# Sequence changes in a minibinder against the acetyltransferase YvbK

Target, the bacterial N-acetyltransferase YvbK: MSIQKATLHELESLTELFDLYRVFYEQASDPGRASEFLRERLTNGESVVFMAFDEGNPIGFVQLYPSFSSVSMMRSWVLNDLFVRESARKKGFGEELLNAAISFARETGAKGVSLETGKDNVNAQKLYEKIGFVRESNHFYYFTI

Starting binder, 78 residues: RRNTIPAEQLEGLSDPAVAEVATERYARLYPDLRDDILAALARARVTRYPDHLIARGPDAALVIRREGDRYELDFAMR

Modelled complex:
Amino acid sequence: MSIQKATLHELESLTELFDLYRVFYEQASDPGRASEFLRERLTNGESVVFMAFDEGNPIGFVQLYPSFSSVSMMRSWVLNDLFVRESARKKGFGEELLNAAISFARETGAKGVSLETGKDNVNAQKLYEKIGFVRESNHFYYFTI
Amino acid sequence: RRNTIPAEQLEGLSDPAVAEVATERYARLYPDLRDDILAALARARVTRYPDHLIARGPDAALVIRREGDRYELDFAMR
Repeated sequence: MSIQKATLHELESLTELFDLYRVFYEQASDPGRASEFLRERLTNGESVVFMAFDEGNPIGFVQLYPSFSSVSMMRSWVLNDLFVRESARKKGFGEELLNAAISFARETGAKGVSLETGKDNVNAQKLYEKIGFVRESNHFYYFTI
Repeated sequence: RRNTIPAEQLEGLSDPAVAEVATERYARLYPDLRDDILAALARARVTRYPDHLIARGPDAALVIRREGDRYELDFAMR
């Protein structure tokens, strides 16, 4: 079991994981677009990705997007994606990826890490609460362009 | 590890039948997860794309992509 920060060297294996992640969220499989999206985020410093490996095999990732708290005048991070392959489930990889993301955020001096999860995703909610995430009461609003 | 099935074995099958056969093939390759995989895709919704088929359950998906004379299988579960 190893966790590492991804670079463009890992783009091919990260793309495979990210494409599967997108399929889970009702998208067609599109490795070409997935690769282009990830390359742009990494090249431009617009995301930070940690990958989990089991015996050298890529089995999961977490992606953070940079953010800020204006009131606190501090860096913040959005944990936007967390994914672990079924063959690696129940082996603690999800917790290890979360710990890596939190440790990274701490090292940057960030105020904290935020995330959103579906109301029905009870397993993810249990994991986040176990780690120490606290459910917020704010309303979330979205406007489609 | 060979998460594949010969294309000829799926010839003439409807999309739901392809998904069922592919799910059983994938589940057989991962005996520790077999029952979880079968349960997750038991009532899967099947979507056809030009170059792949996806079987989706509430907590899982199986991507079935044609590669030459075989189909490759990839599975994700929440």

The site on YvbK comprised two stretches of helix, loop and short strand, from Glu12 to Pro31 and from Phe83 to Arg89. All structures and effects of sequence changes were inferred from computational prediction, not measured. Each design was made from the current lead and compared with it, beginning with the starting binder, which had no reliable modelled position on the target.

## Design 1: R56Y and R78M

The binder's Arg56, on strand 3, became tyrosine, and its terminal Arg78 became methionine. Neither had assignable contacts. The result was a poorer predicted binder, still without a settled position to explain why.

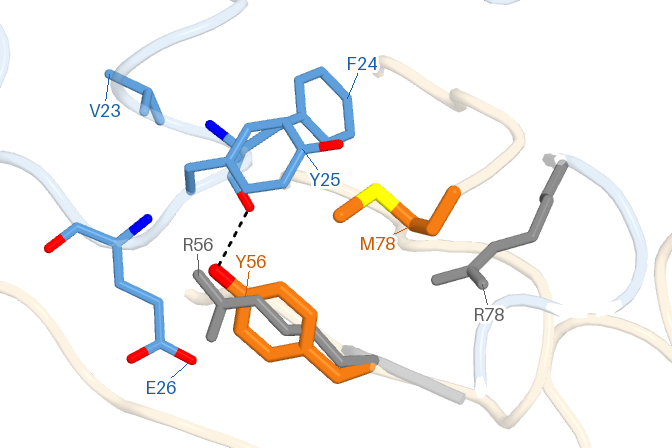
R56Y and R78M near target Val23, Phe24, Tyr25 and Glu26, with the old binder overlaid on the new pose (old side chains gray, new orange, target blue). Only one of the repeated predictions is pictured each time, with dashes for its possible hydrogen bonds; the discussion ignores those that don't recur across predictions.

## Design 2: Y49F

This change removed the hydroxyl from binder Tyr49 on strand 2, whose partners were unknown. The design underperformed in silico, and its placement remained too uncertain to interpret.

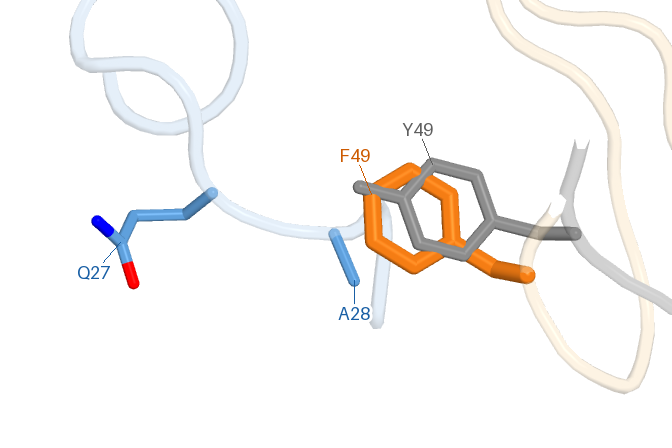
Y49F beside target Gln27 and Ala28.

## Design 3: R65K and M77R

Binder Arg65 on strand 4 became lysine and Met77 on strand 5 became arginine, again without known contacts. The pair was expected to hurt. No dependable complex emerged, and the starting binder stayed the current lead.

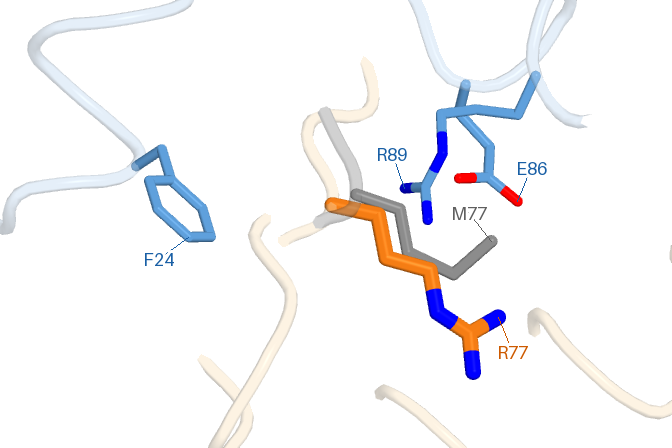
M77R near target Phe24, Glu86 and Arg89.

## Design 4: Y26N and A61V

Binder Tyr26 in helix 1 became asparagine, and Ala61 on strand 4 became valine. Neither had defined partners. The modelled interface improved greatly, and this became the current lead.

The binder now had a definite position. Val61 packed against target Val23 and Phe24, while Asn26 made no consistent contact. Valine suits a strand and plausibly filled out this hydrophobic patch, though the two changes were never separated.

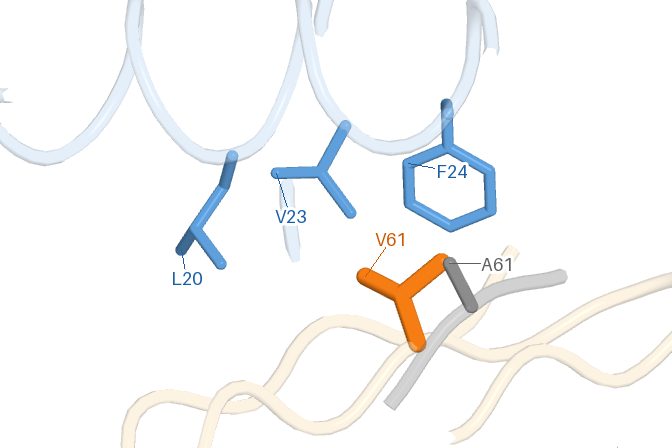
A61V beside target Leu20, Val23 and Phe24.

## Design 5: R1L and I54F

Binder Arg1, with no stable target contact, became leucine. Ile54, which rested against target Val23 and Ala28 from strand 3, became phenylalanine. The design was predicted to bind much more weakly and lost its defined position. The ring may have been too bulky there, although R1L could also have contributed.

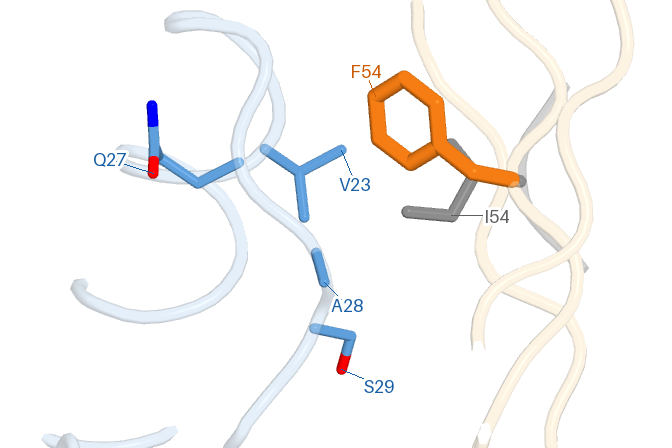
I54F overlaid on the earlier pose, with target Val23, Gln27, Ala28 and Ser29.

## Design 6: H52Y and R65N

Binder His52 and Arg65 both hydrogen-bonded to the backbone of target Ser29; Arg65 also bonded to its side chain and lay against Pro31. With tyrosine and asparagine in their places, the modelled interface deteriorated sharply, leaving no reliable arrangement. Asparagine probably lacked the reach, and tyrosine the geometry, to hold this target loop.

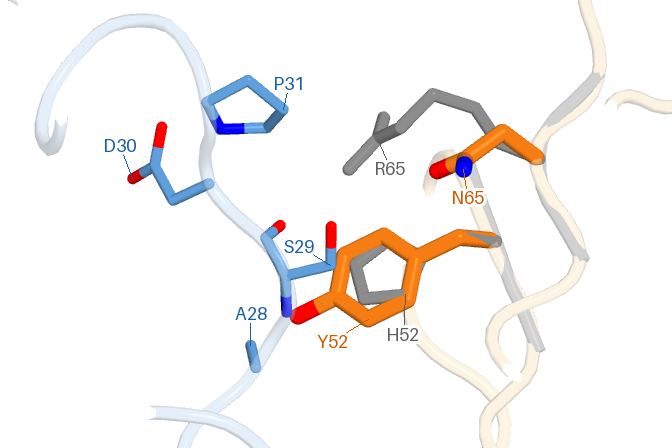
H52Y and R65N overlaid on the earlier pose, with target Ala28, Ser29, Asp30 and Pro31.

## Design 7: D74E

Binder Asp74 on strand 5, which touched target Leu20, was lengthened to glutamate. Predicted binding was essentially unchanged, and the current lead was kept. Glu74 formed a salt bridge with target Arg85 but also pressed against the like-charged Glu16, so attraction and repulsion may have cancelled.

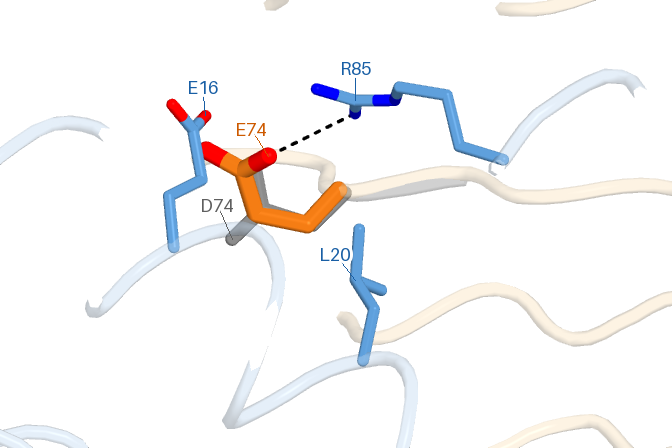
D74E among target Glu16, Leu20 and Arg85.

## Design 8: I54Q and R78K

Binder Ile54, against target Val23 and Ala28, became glutamine, and Arg78, against target Phe24, became lysine. This was a far poorer predicted binder.

Gln54 still met Val23 and hydrogen-bonded to the target backbone at Gln27 and Ser29, but Lys78 only grazed the surface. Binder Arg45 lost its salt bridge to target Glu26, binder Val63 left Val23, and binder Arg56 traded a backbone bond at Gln27 for one at Phe24. The new hydrogen bonds apparently could not repay the disturbed packing.

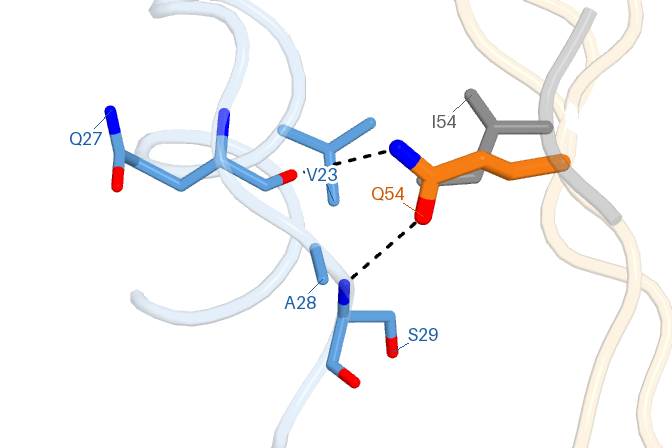
I54Q with target Val23, Gln27, Ala28 and Ser29.

## Design 9: A76S and R78Q

Binder Ala76 on strand 5, nestled against target Leu20, Phe24 and Arg85, became serine, while Arg78, on Phe24, became glutamine. Together they were expected to hurt badly. The placement became uncertain, perhaps because a hydroxyl entered a largely nonpolar spot or because glutamine covered the ring less well.

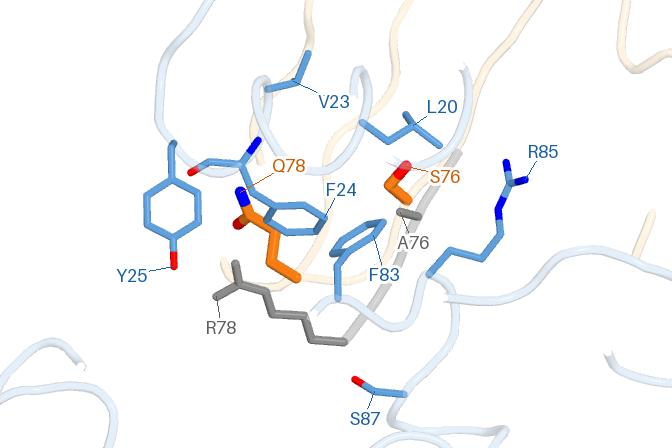
A76S and R78Q overlaid on the earlier pose, with target residues including Leu20, Phe24 and Arg85.

## Design 10: Y30E

Binder Tyr30, a loop residue that only brushed target Glu86, became glutamate. The design outperformed the current lead in silico and replaced it.

Glu30 formed a salt bridge with target Arg89 despite lying near Glu86, and binder Arg2 gained one with target Glu16. These pairings may have helped, as might simply removing a poorly used aromatic ring.

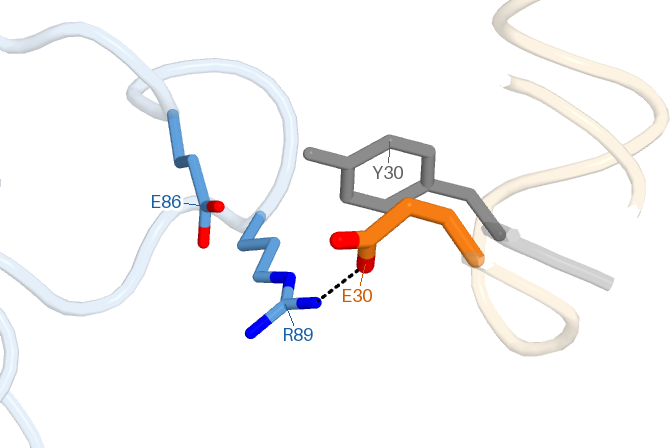
Y30E between target Glu86 and Arg89.

## Design 11: E24A and D74W

Binder Glu24 in helix 1, with no lasting target contact, became alanine. Asp74, which in this lead touched target Leu20 and formed a salt bridge with Arg85, became tryptophan. Much weaker binding was predicted, with no settled complex. The cause could have been the loss of that bridge, an indirect effect on the binder's helix, or the combination.

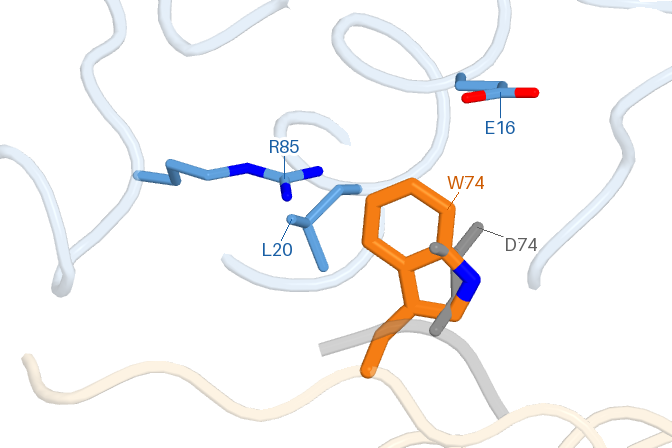
D74W near target Glu16, Leu20 and Arg85.

## Design 12: R56I

Binder Arg56 hydrogen-bonded to the target backbone at Val23 and Gln27, and both packed and formed a salt bridge with Glu26. Changing it to isoleucine made the modelled interface deteriorate severely, and the binder could no longer be placed. Isoleucine offers neither charge nor side-chain hydrogen bonds, which likely explained the loss.

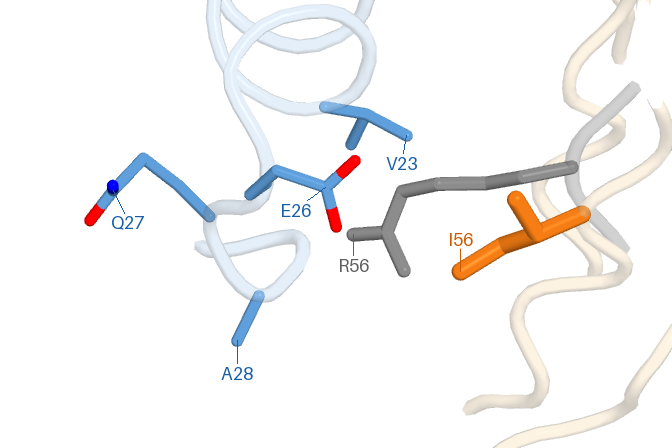
R56I overlaid on the earlier pose, with target Val23, Glu26, Gln27 and Ala28.

## Design 13: Y49L and D74F

Binder Tyr49, lying on target Ala28, became leucine, and Asp74, next to target Leu20 and Arg85, became phenylalanine. The design underperformed by a wide margin in silico and had no clear docking position. Poorer cover of Ala28 or loss of the Arg85 salt bridge might have been responsible.

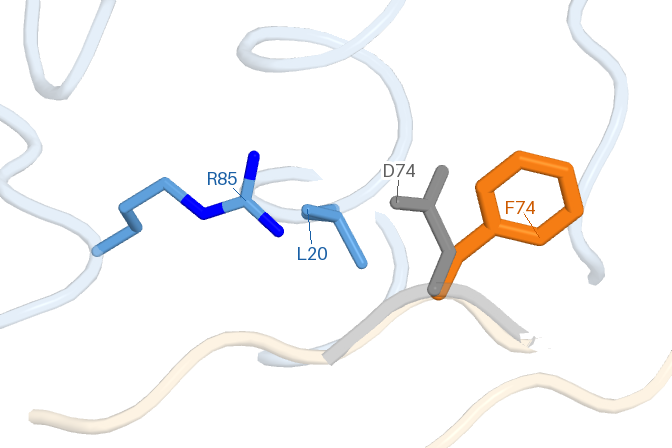
D74F overlaid on the earlier pose, with target Leu20 and Arg85.

## Design 14: A60L and D74N

Binder Ala60 on strand 4, which scarcely reached target Phe24, became leucine. Asp74, beside target Leu20 and Arg85, became neutral asparagine. The outcome was a much poorer predicted binder of uncertain placement. Leucine may have crowded the binder's own fold, while asparagine gave up a charge without adding packing surface.

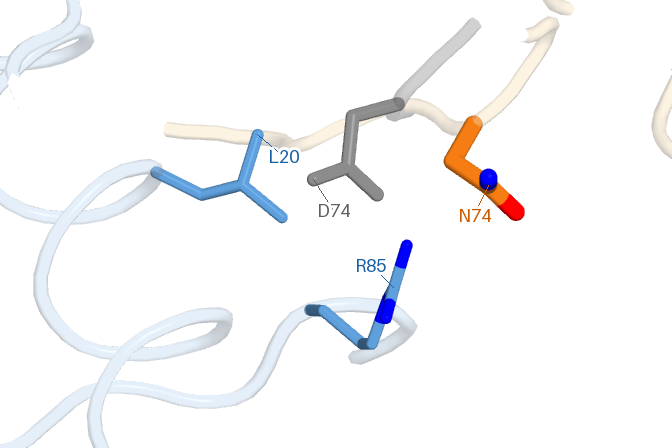
D74N overlaid on the earlier pose, with target Leu20 and Arg85.

## Design 15: V61L and M77Y

Binder Val61, on target Val23 and Phe24, became leucine. Met77, which touched target Ala88 and made backbone-to-backbone hydrogen bonds with Arg85, Glu86 and Ser87, became tyrosine. These changes were expected to hurt greatly, and the defined pose disappeared. Either larger side chain could have disrupted a close fit.

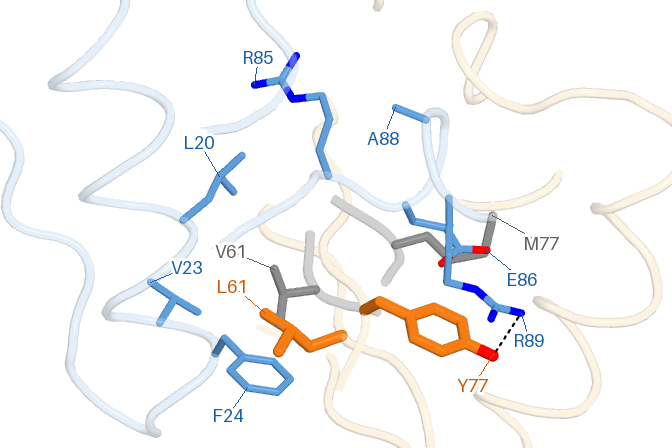
V61L and M77Y with target residues including Val23, Phe24, Arg85 and Ala88.

## Design 16: D59N and D74W

Binder Asp59, in a loop at the fringe of target Phe24, became asparagine. Asp74, touching target Leu20 and paired with Arg85, became tryptophan. The design was predicted to bind more tightly and became the current lead.

Asn59 remained peripheral, whereas Trp74 spread across target Glu16, Asp19, Leu20 and Pro31. That broad packing plausibly outweighed the loss of the Arg85 salt bridge and of binder Arg2's bridge to Glu16. Removing two negative charges may also have suited this acid-rich site. Since D74W also appeared in design 11, its partner change evidently mattered, and tryptophan alone could not be credited.

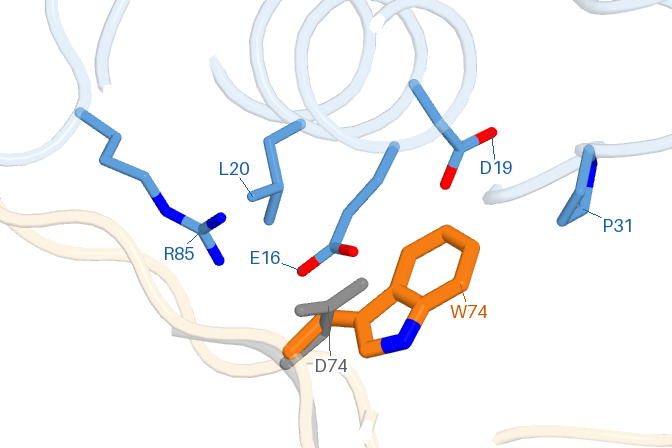
D74W with target Glu16, Asp19, Leu20, Pro31 and Arg85.

## Design 17: E30H

Binder Glu30, paired with target Arg89 and close to Glu86, became histidine. The modelled interface was about as good as before, and the current lead was retained. His30 made no persistent contact, so losing the attraction may have been offset by relieving the repulsion. This suggested that design 10 owed its gain to something besides the Arg89 bridge alone.

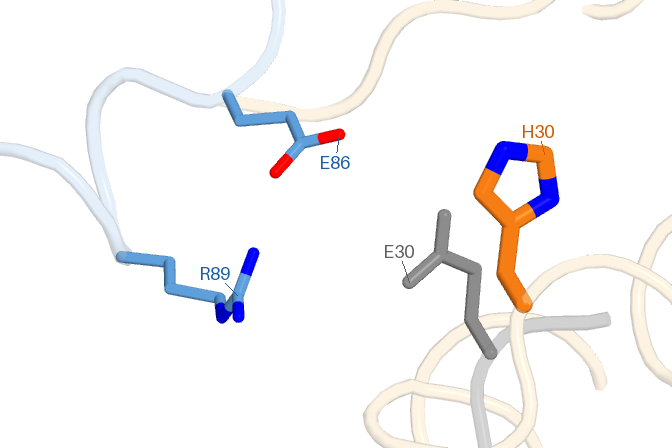
E30H near target Glu86 and Arg89.

## Design 18: V61D

Aspartate replaced binder Val61, which packed on target Val23 and Phe24. The design fell far behind in silico, with no trustworthy placement. Burying a charge against these hydrophobic side chains was probably too costly.

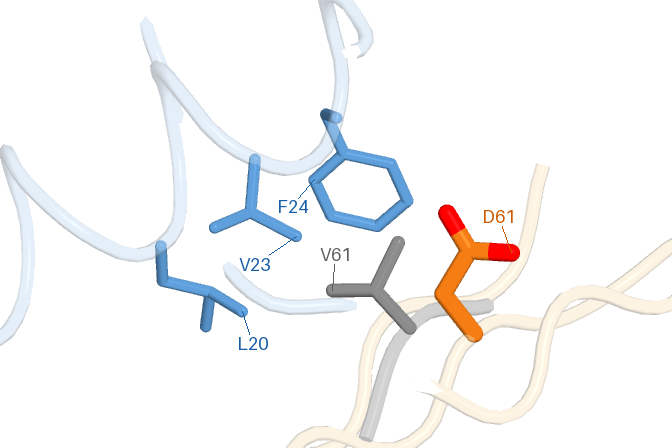
V61D beside target Leu20, Val23 and Phe24.

## Design 19: H52L

Binder His52 on strand 3, which lay against target Ser29 and hydrogen-bonded to its backbone, became leucine. Predicted binding was far weaker. Leu52 still touched Ser29 but could not make the bond, and binder Arg65 lost both its own bond to that backbone and its contact with target Pro31. Histidine therefore seemed to support a shared polar network.

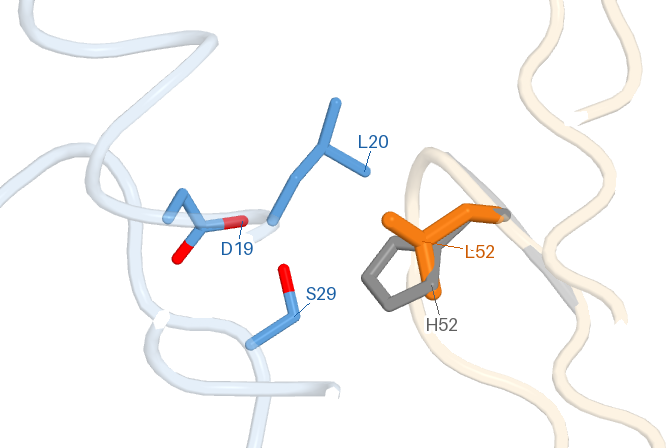
H52L with target Asp19, Leu20 and Ser29, the old binder overlaid on the new pose.

## The resulting binder

Design 16 was the best overall, carrying Y26N, Y30E, D59N, A61V and D74W. It was a far better predicted binder than the start, with a confidently modelled interface.

Final sequence: RRNTIPAEQLEGLSDPAVAEVATERNARLEPDLRDDILAALARARVTRYPDHLIARGPNAVLVIRREGDRYELWFAMR

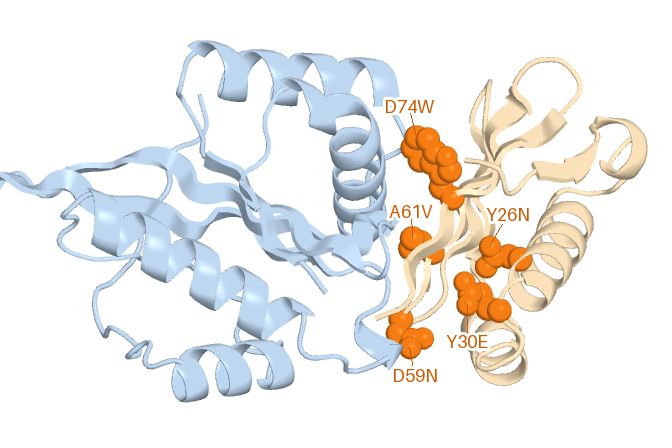
The final complex, with the target pale blue, the binder pale orange and side chains that differ from the start as orange spheres.

## What YvbK wants from a binder

The predictions favored a binder sheet that fitted closely over target Leu20, Val23 and Phe24, using compact nonpolar residues: Ile54, Val61, Val63 and Ala76. Binder Tyr49 covered target Ala28, and Arg78 lay on Phe24. Position 74 had room for tryptophan, at least alongside D59N.

Around this core, the models favored side chains able to hydrogen-bond to the target's loop backbone: binder Arg56 at Val23 and Gln27, and His52 and Arg65 at Ser29. Binder Phe75 and Met77 added backbone bonds along target Arg85 to Ser87. At the rim, binder Arg45 and Arg56 paired with target Glu26, Arg1 with Glu12, and Glu30 and Asp32 with Arg89, although Glu30 was replaceable.

The clearest things to avoid, each predicted from a single change, were a negative charge at binder position 61 and aliphatic replacements for His52 or Arg56. Paired changes also argued, less conclusively, against added bulk at 54, 61 or 77, polar residues at 54 or 76, and shorter side chains at 65 or 78.